# An antibody meets a response regulator domain

One proline marks this site. It sits in a loop just past an alanine-rich helix end, with a glutamate close on either side. Our target is a response regulatory domain-containing protein from Chloroflexota, and our binder is an antibody Fv.

The target sequence: MLQRILVVEDNPDNMYVVDRVLTHQGYAVNQATSGEEALTLAAAEPFELILMDMQMPGLDGYATVRAMRELPGLDSVPVIAVTANSMPGDRERSMEAGCTDYLAKPISTRDLVQLVEHYLGGIRGGENSDR

The starting binder: VH: EVQLVQSGAEVKKPGSSVKVSCKASGGTSSDRVANWVRQAPGQGLEWMGGIIPVIDLTNYAQKFQGRVTITADESTSTAYMELSSLRSEDTAVYFCARFYVTRRSLSVIWGQGTMVTVSS VL: QSVLTQPPSASGTPGLRVTISCSGSSSNIGSSSGNWYQHLPGTAPKLLIHSSDERASGVPDRFSGSKSGTSASLAISGLQSEDEADYYCAAIDVKNGTLVFGGGTKLTVL

Folding the sequences together gives this model.
Amino acid sequence: MLQRILVVEDNPDNMYVVDRVLTHQGYAVNQATSGEEALTLAAAEPFELILMDMQMPGLDGYATVRAMRELPGLDSVPVIAVTANSMPGDRERSMEAGCTDYLAKPISTRDLVQLVEHYLGGIRGGENSDR
Amino acid sequence: EVQLVQSGAEVKKPGSSVKVSCKASGGTSSDRVANWVRQAPGQGLEWMGGIIPVIDLTNYAQKFQGRVTITADESTSTAYMELSSLRSEDTAVYFCARFYVTRRSLSVIWGQGTMVTVSS
Amino acid sequence: QSVLTQPPSASGTPGLRVTISCSGSSSNIGSSSGNWYQHLPGTAPKLLIHSSDERASGVPDRFSGSKSGTSASLAISGLQSEDEADYYCAAIDVKNGTLVFGGGTKLTVL
């Protein structure tokens, strides 16, 4: 069964690219475009990893992660922060909110795949696996 | 194991309100998502709304918006659904369902159902 | 008028395979999972499939689920008479924050 990732991203073009890359690597992706959508999904569906854009309008990514960590069963789910890295301490702030790790924008697709595989052990060669 | 026990059957007149309770027992916390689903005679399952008590987040189906209120009392591990301005088409069995979510699995535990009959 | 579209009935022969389809949209199955419930009248529903393709605890491995785009499918292999029931697909509609059900499929085992 495919490992399932929640991707939280409000820009539809960015969402499309991330979904395509992760799906190509053999992951199943569910999508949220706001913190409230993300909380709704995370409360009702299991995810093995969450990719969280930290600069969303409305409920920001930091507040969203804090709320998620209060949900039963989500305390150990890896949360990777995606942030502009435009301020000193952005990494530390993400970890204080409850994130597990961090990716700076602009996102390298190679770095994204490597980091997700690090936390999930990844389905190797999803596009190249014939068996 | 967690068991969900709902309040008993009710007979109501049109225009009144009903409040159905759903108590979790058997040892786990009240921090679960509580959803309310009904089934009218001859009809399918219909989600009414839900609450995530720990963050006080409620969502309601558009059909019931303005008539339904879902609350939770964490000290008693009890969720409530109140439906106002009752009509005959609200005659149904009302279920509460709790979702238990981990990173790998979903368990859904259901109450036994509460029959609500709306008649003149 | 269900948000998710299922055939109203299906039938199958004991020992064979049956599939039940569920058609949704980009805001529900397309963005979330297509899940499945079994419902016997007079009882509470029972979760069969979550995460589109994962069996719930205690569900026999002859039940399987899948998702493709905005559609979900339930398959039952080795069909047994006790599988005669109503089957509902369900999904989160992420834009509205709601749980949506299909209209249900009555499965008859002949």

Every structure and outcome we discuss is a computational estimate, and none has been measured. H: and L: mark the binder's heavy and light chains, each numbered sequentially, while target residues have no prefix.

## 1. H:R103I/H:S105T

We begin in CDR-H3, where H:R103 lies against E48 and V77, and H:S105 grazes P46. Compared with the start, this mutant shows a large loss of predicted affinity. It docks differently, with the isoleucine at A84 and K105 and the threonine near N11 and N14. Perhaps a short, branched residue cannot replace arginine's reach beside acidic E48.

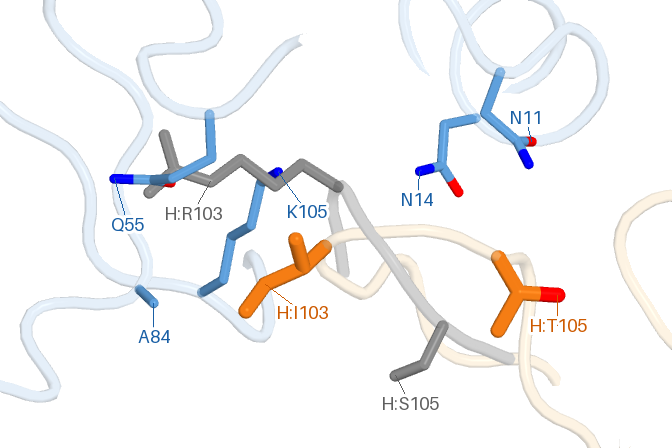
H:R103I/H:S105T near N11, N14, A84 and K105, with the old binder overlaid on the new pose, old side chains gray, new ones orange and target residues blue. These views use one predicted model apiece and draw its polar contacts as dashes; a bond that most other predictions lack is treated as absent in the text.

## 2. H:L57I/L:S33H

H:L57, in CDR-H2, has no lasting contact, while L:S33, in CDR-L1, hydrogen-bonds to N30 and E45. With these edits, the predicted verdict is severe impairment. No reliable pose emerges. A histidine ring may be too bulky for the serine's polar niche, though we cannot separate the edits.

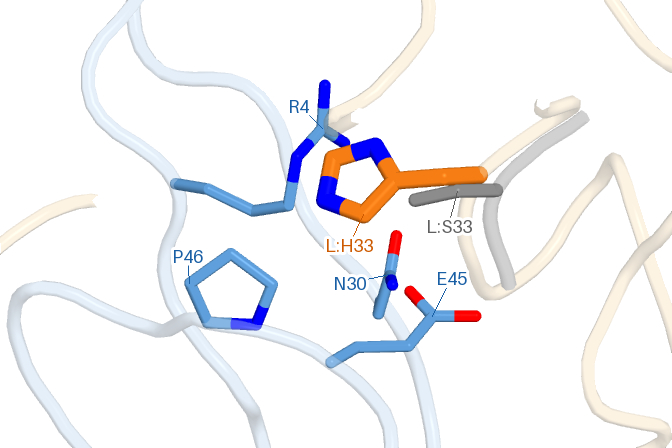
L:S33H overlaid on the earlier pose, near N30 and E45.

## 3. H:T102S/L:S31R

H:T102 brushes P46 and F47, and L:S31 forms a backbone-to-backbone hydrogen bond with Q31. Predicted binding improves, and we carry both edits forward. The serine behaves much like the threonine. The arginine keeps the backbone bond, lies along Q31 and forms a salt bridge with E37, which makes that charge pairing the likelier cause.

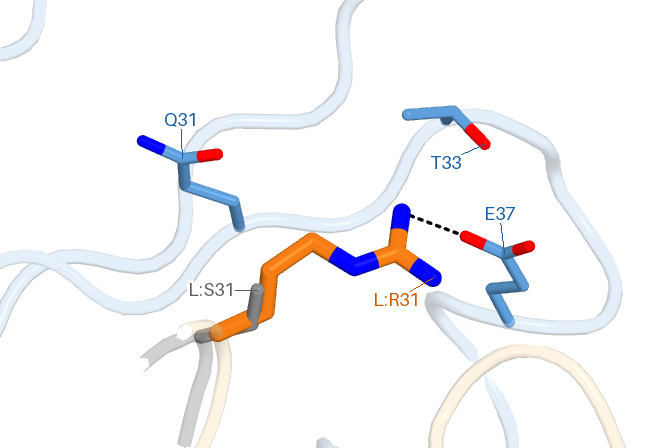
L:S31R with Q31, T33 and E37.

## 4. H:L106D/L:V94Y

H:L106 rests on P46, and L:V94, in CDR-L3, sits against E37 and L41. This mutant versus the best design so far: much weaker, by prediction. The complex has no dependable arrangement. Aspartate brings negative charge toward an acidic loop and tyrosine may crowd the helix, so either could be responsible.

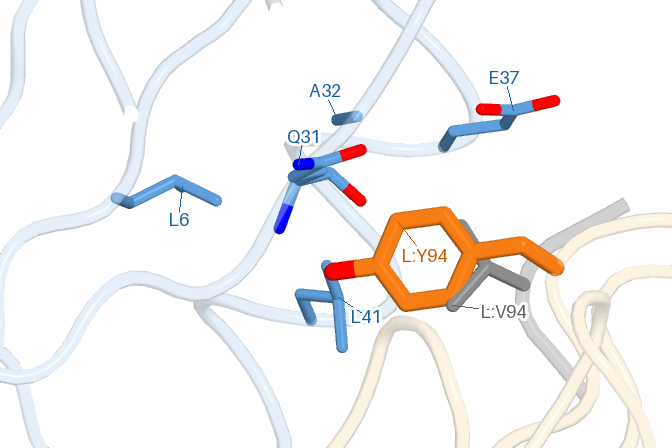
L:V94Y overlaid on the earlier pose, near E37 and L41.

## 5. H:R104Y/L:R31L

Here H:R104 forms a salt bridge with E48, as L:R31 does with E37. Carrying these edits, the binder is expected to form a far weaker interaction. Its placement becomes uncertain. Losing both charge pairs together is a plausible reason, although tyrosine's bulk could also matter.

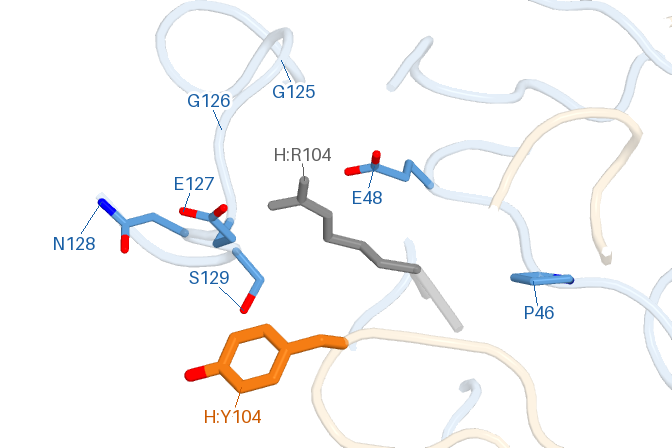
H:R104Y overlaid on the earlier pose, near P46 and E48.

## 6. H:D31N/L:G97D

H:D31, in CDR-H1, skims P72, and L:G97, in CDR-L3, skims T40. Modelled binding is heavily impaired. Neither new residue holds a contact, and the pose shifts: H:S30 leaves P72, and H:R32 leaves A42 and A43. I suspect the aspartate is repelled by nearby E36 and E37.

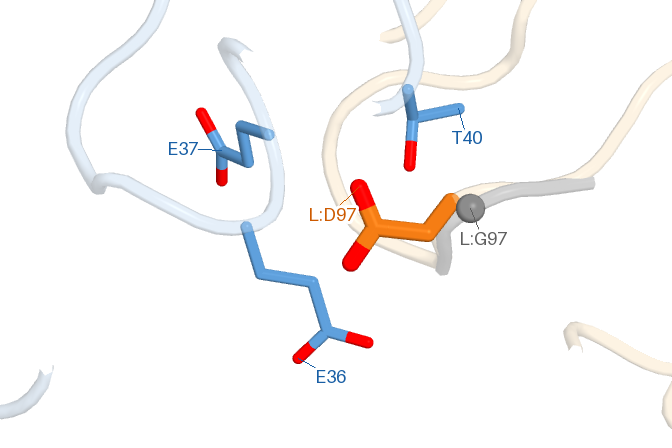
L:G97D with E36, E37 and T40.

## 7. H:R104Q/L:I92P

We return to H:R104 and its salt bridge with E48, along with L:I92, which touches L41 and A44. Against the best design so far, predicted affinity is essentially unchanged, so neither edit stays. Glutamine hydrogen-bonds to E48, proline meets L41 and E45, and L:H50 gains P46. H:S30 and H:R32 give up some contacts. A neutral hydrogen-bond donor apparently can stand in for this arginine.

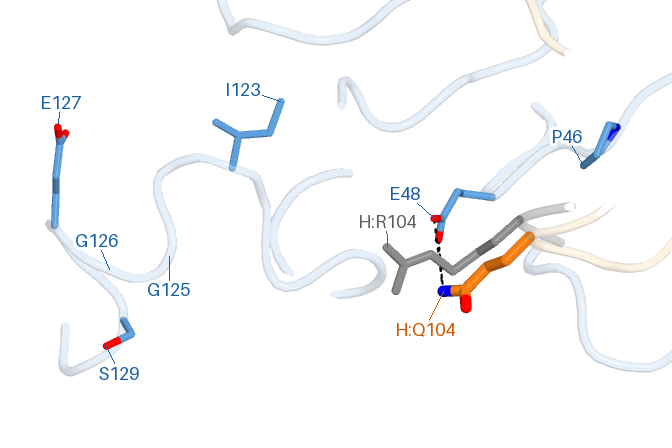
H:R104Q with P46 and E48.

## 8. H:V54N/H:L106M

H:V54, in CDR-H2, leans on E70 and L71, and H:L106 on P46. With these edits, the computed verdict is no real change, and we keep neither. Asparagine hydrogen-bonds to E70 and methionine still covers P46, while H:I55 loses E70 and H:R32 loses its bond to G73. The gains and losses may simply cancel.

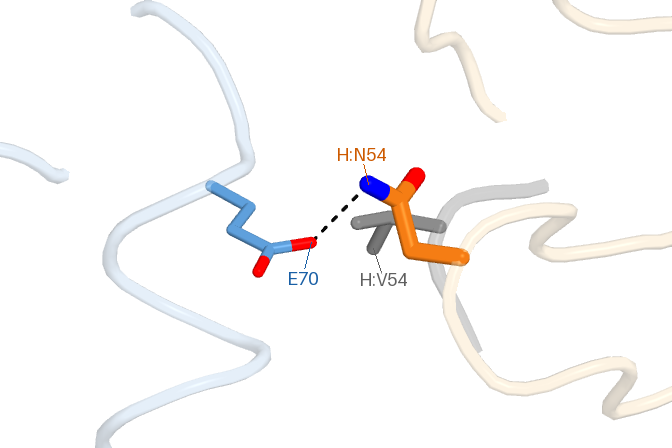
H:V54N beside E70, with the old binder overlaid on the new pose.

## 9. H:A34V/L:S32A

H:A34 makes no regular contact, and L:S32 only brushes N30, L41 and E45. Predicted binding improves, and both edits go forward. Yet valine stays off the target, alanine brushes the same residues, and H:F99 loses A44. The contacts do not explain this gain.

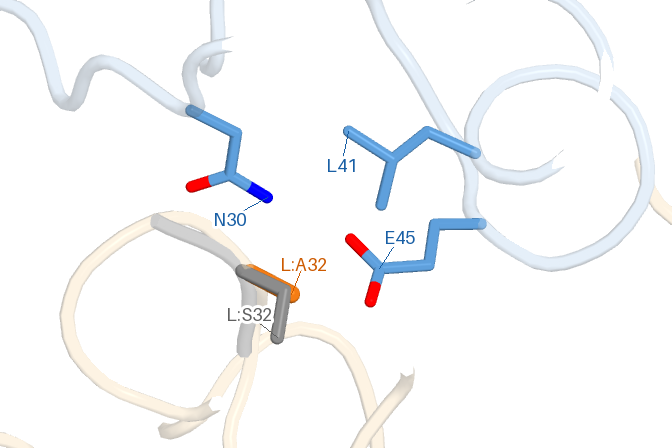
L:S32A with N30, L41 and E45.

## 10. H:V101Y/L:I92L

H:V101 nestles against A44, E45 and P46, and L:I92 against L41 and A44. This mutant versus the best design so far: predicted to be far weaker. No trustworthy pose remains. Since L:92 accepted proline earlier, I lean toward tyrosine overfilling the space at the helix end, though leucine may contribute.

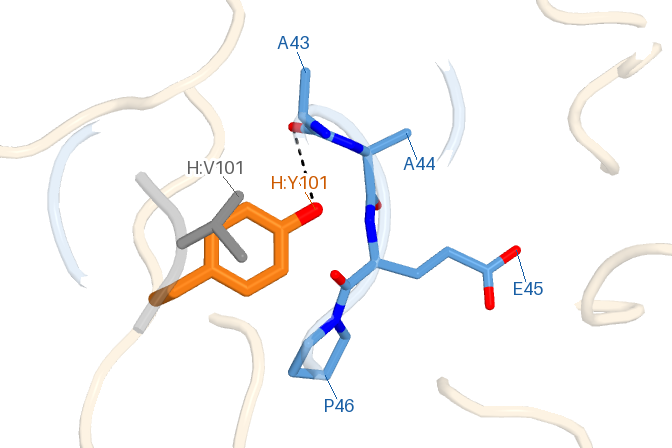
H:V101Y with A43, A44, E45 and P46.

## 11. H:R32K/L:I92P

H:R32 hydrogen-bonds to the backbone of A42, P72 and G73 while lying against A43, L71, P72 and L74. L:I92 still touches L41 and A44. Carrying these edits, the binder forms a weaker predicted interaction. Lysine holds no stable contact, and proline again meets L41 and E45. Because that proline appeared in a neutral mutant, lysine is the stronger suspect: it lacks arginine's flat guanidinium group, which can bridge backbone carbonyls.

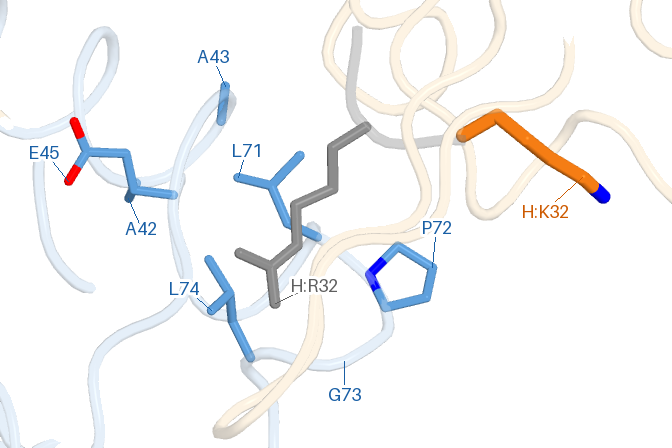
H:R32K with A42, A43, L71, P72, G73 and L74.

## 12. H:V33S/L:G97L

By now H:V33 only grazes A43, and L:G97 grazes T40. Computed binding is improved, and we adopt both edits. Serine sits against A43 and hydrogen-bonds to its backbone, while leucine lies across E36 and E37. H:L57 also reaches L39 and H:F99 regains A44, though H:L106 leaves P46. Either edit could help, one by satisfying a helix-end carbonyl, the other by covering the glutamates' hydrocarbon stems without adding negative charge.

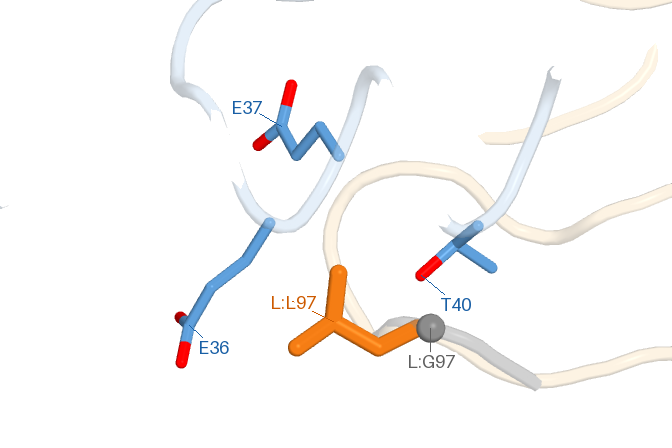
L:G97L with E36, E37 and T40.

## 13. H:R32K/L:L97I

H:R32 links the backbone at A42 to the P72 loop, and L:L97 covers E36 and E37. Relative to the best design so far, this mutant loses predicted affinity. Isoleucine keeps both glutamates and adds T40. Lysine touches A43, P72 and G73 but hydrogen-bonds only to P72, and H:S33 loosens against A43. The thinner backbone network again seems the likelier cause.

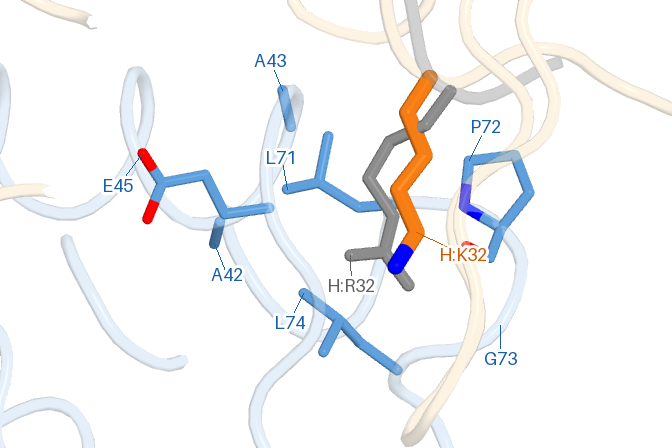
H:R32K with A42, A43, P72 and G73.

## 14. H:R103V/L:R31Q

H:R103 now hydrogen-bonds to the E48 backbone and stretches along E48, V77 and P78. L:R31 holds Q31 and E37. With these edits, the predicted verdict is major impairment. Valine merely skims P46, glutamine makes a backbone hydrogen bond with N30, and the pose shifts, pulling H:S33 off A43. Lost reach and a lost salt bridge may both contribute.

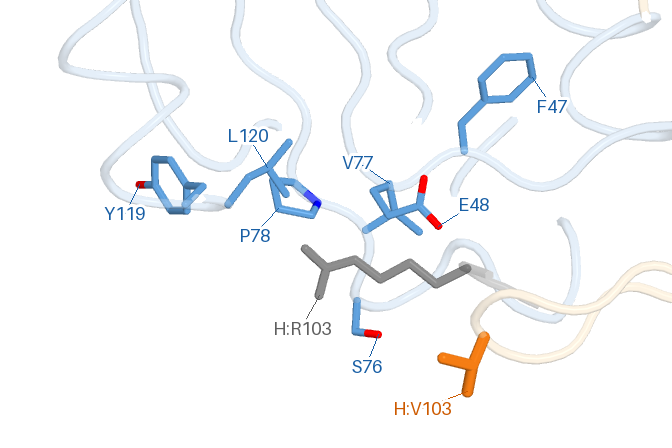
H:R103V with E48, V77 and P78.

## 15. H:R32I/H:R103I

H:R32 grips the backbone at A42, P72 and G73, and H:R103 grips it at E48. Predicted binding worsens sharply. The mutant settles into no credible pose. Isoleucine's side chain cannot donate hydrogen bonds, which probably matters at both positions.

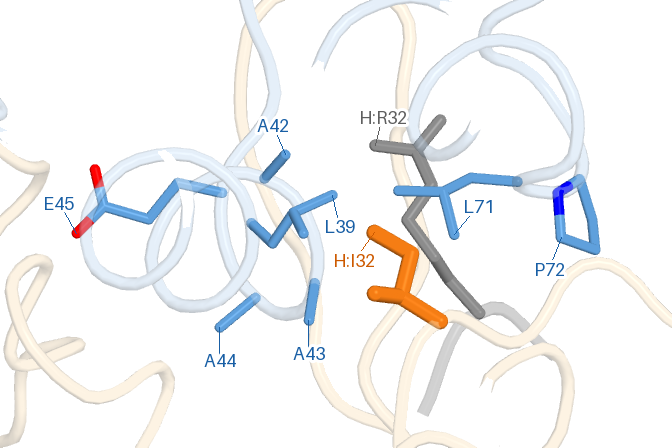
H:R32I overlaid on the earlier pose, near A42, A43, L71 and P72.

## 16. H:I52V/H:S102A

H:I52, in CDR-H2, rests on A43, and H:S102 brushes P46, F47 and G73. This mutant versus the best design so far: about equivalent in prediction, so neither edit is kept. Valine only grazes A43 and L71, alanine keeps the serine's light contacts, and H:I55 and H:L106 pick up A67 and P46. Both positions seem to tolerate a little trimming.

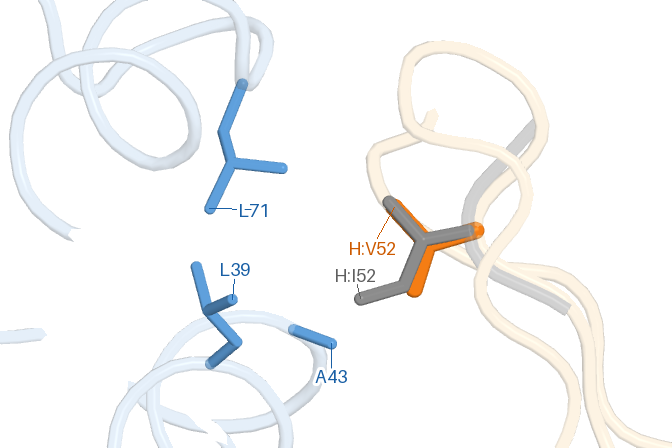
H:I52V with L39, A43 and L71.

## What this target wants

The best design overall is mutant 12, carrying H:V33S/H:A34V/H:T102S/L:S31R/L:S32A/L:G97L. It has a confidently modelled interface and is predicted to bind far better than the start.

Its sequence: VH: EVQLVQSGAEVKKPGSSVKVSCKASGGTSSDRSVNWVRQAPGQGLEWMGGIIPVIDLTNYAQKFQGRVTITADESTSTAYMELSSLRSEDTAVYFCARFYVSRRSLSVIWGQGTMVTVSS VL: QSVLTQPPSASGTPGLRVTISCSGSSSNIGRASGNWYQHLPGTAPKLLIHSSDERASGVPDRFSGSKSGTSASLAISGLQSEDEADYYCAAIDVKNLTLVFGGGTKLTVL

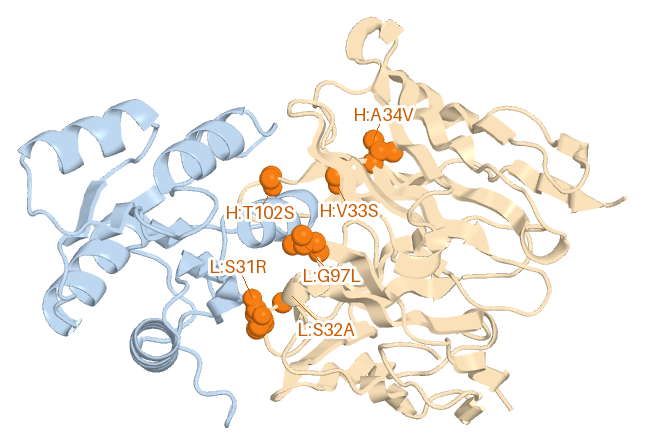
The whole final complex, target pale blue and binder pale orange, with side chains that differ from the start as orange spheres.

Edits always came in pairs, so credit to individual positions remains an inference. The predictions favor arginine at H:32 for the backbone of A42, P72 and G73, at H:103 for the stretch from E48 to P78, and at L:31 for E37. At H:104, either arginine or glutamine appears to satisfy E48.

Close to the helix, they favor compact side chains: serine at H:33 for the A43 backbone, serine at L:33 for N30 and E45, and valine at H:101 and L:94. Leucine at L:97 suits the surface of E36 and E37, while H:52, H:54 and H:102 seem more forgiving.

They argue against bulky rings at L:33, L:94, H:101 and H:104, against aspartate near this acidic surface at L:97 or H:106, and against replacing H:R32 or H:R103 with shorter side chains, even lysine in the case of H:R32.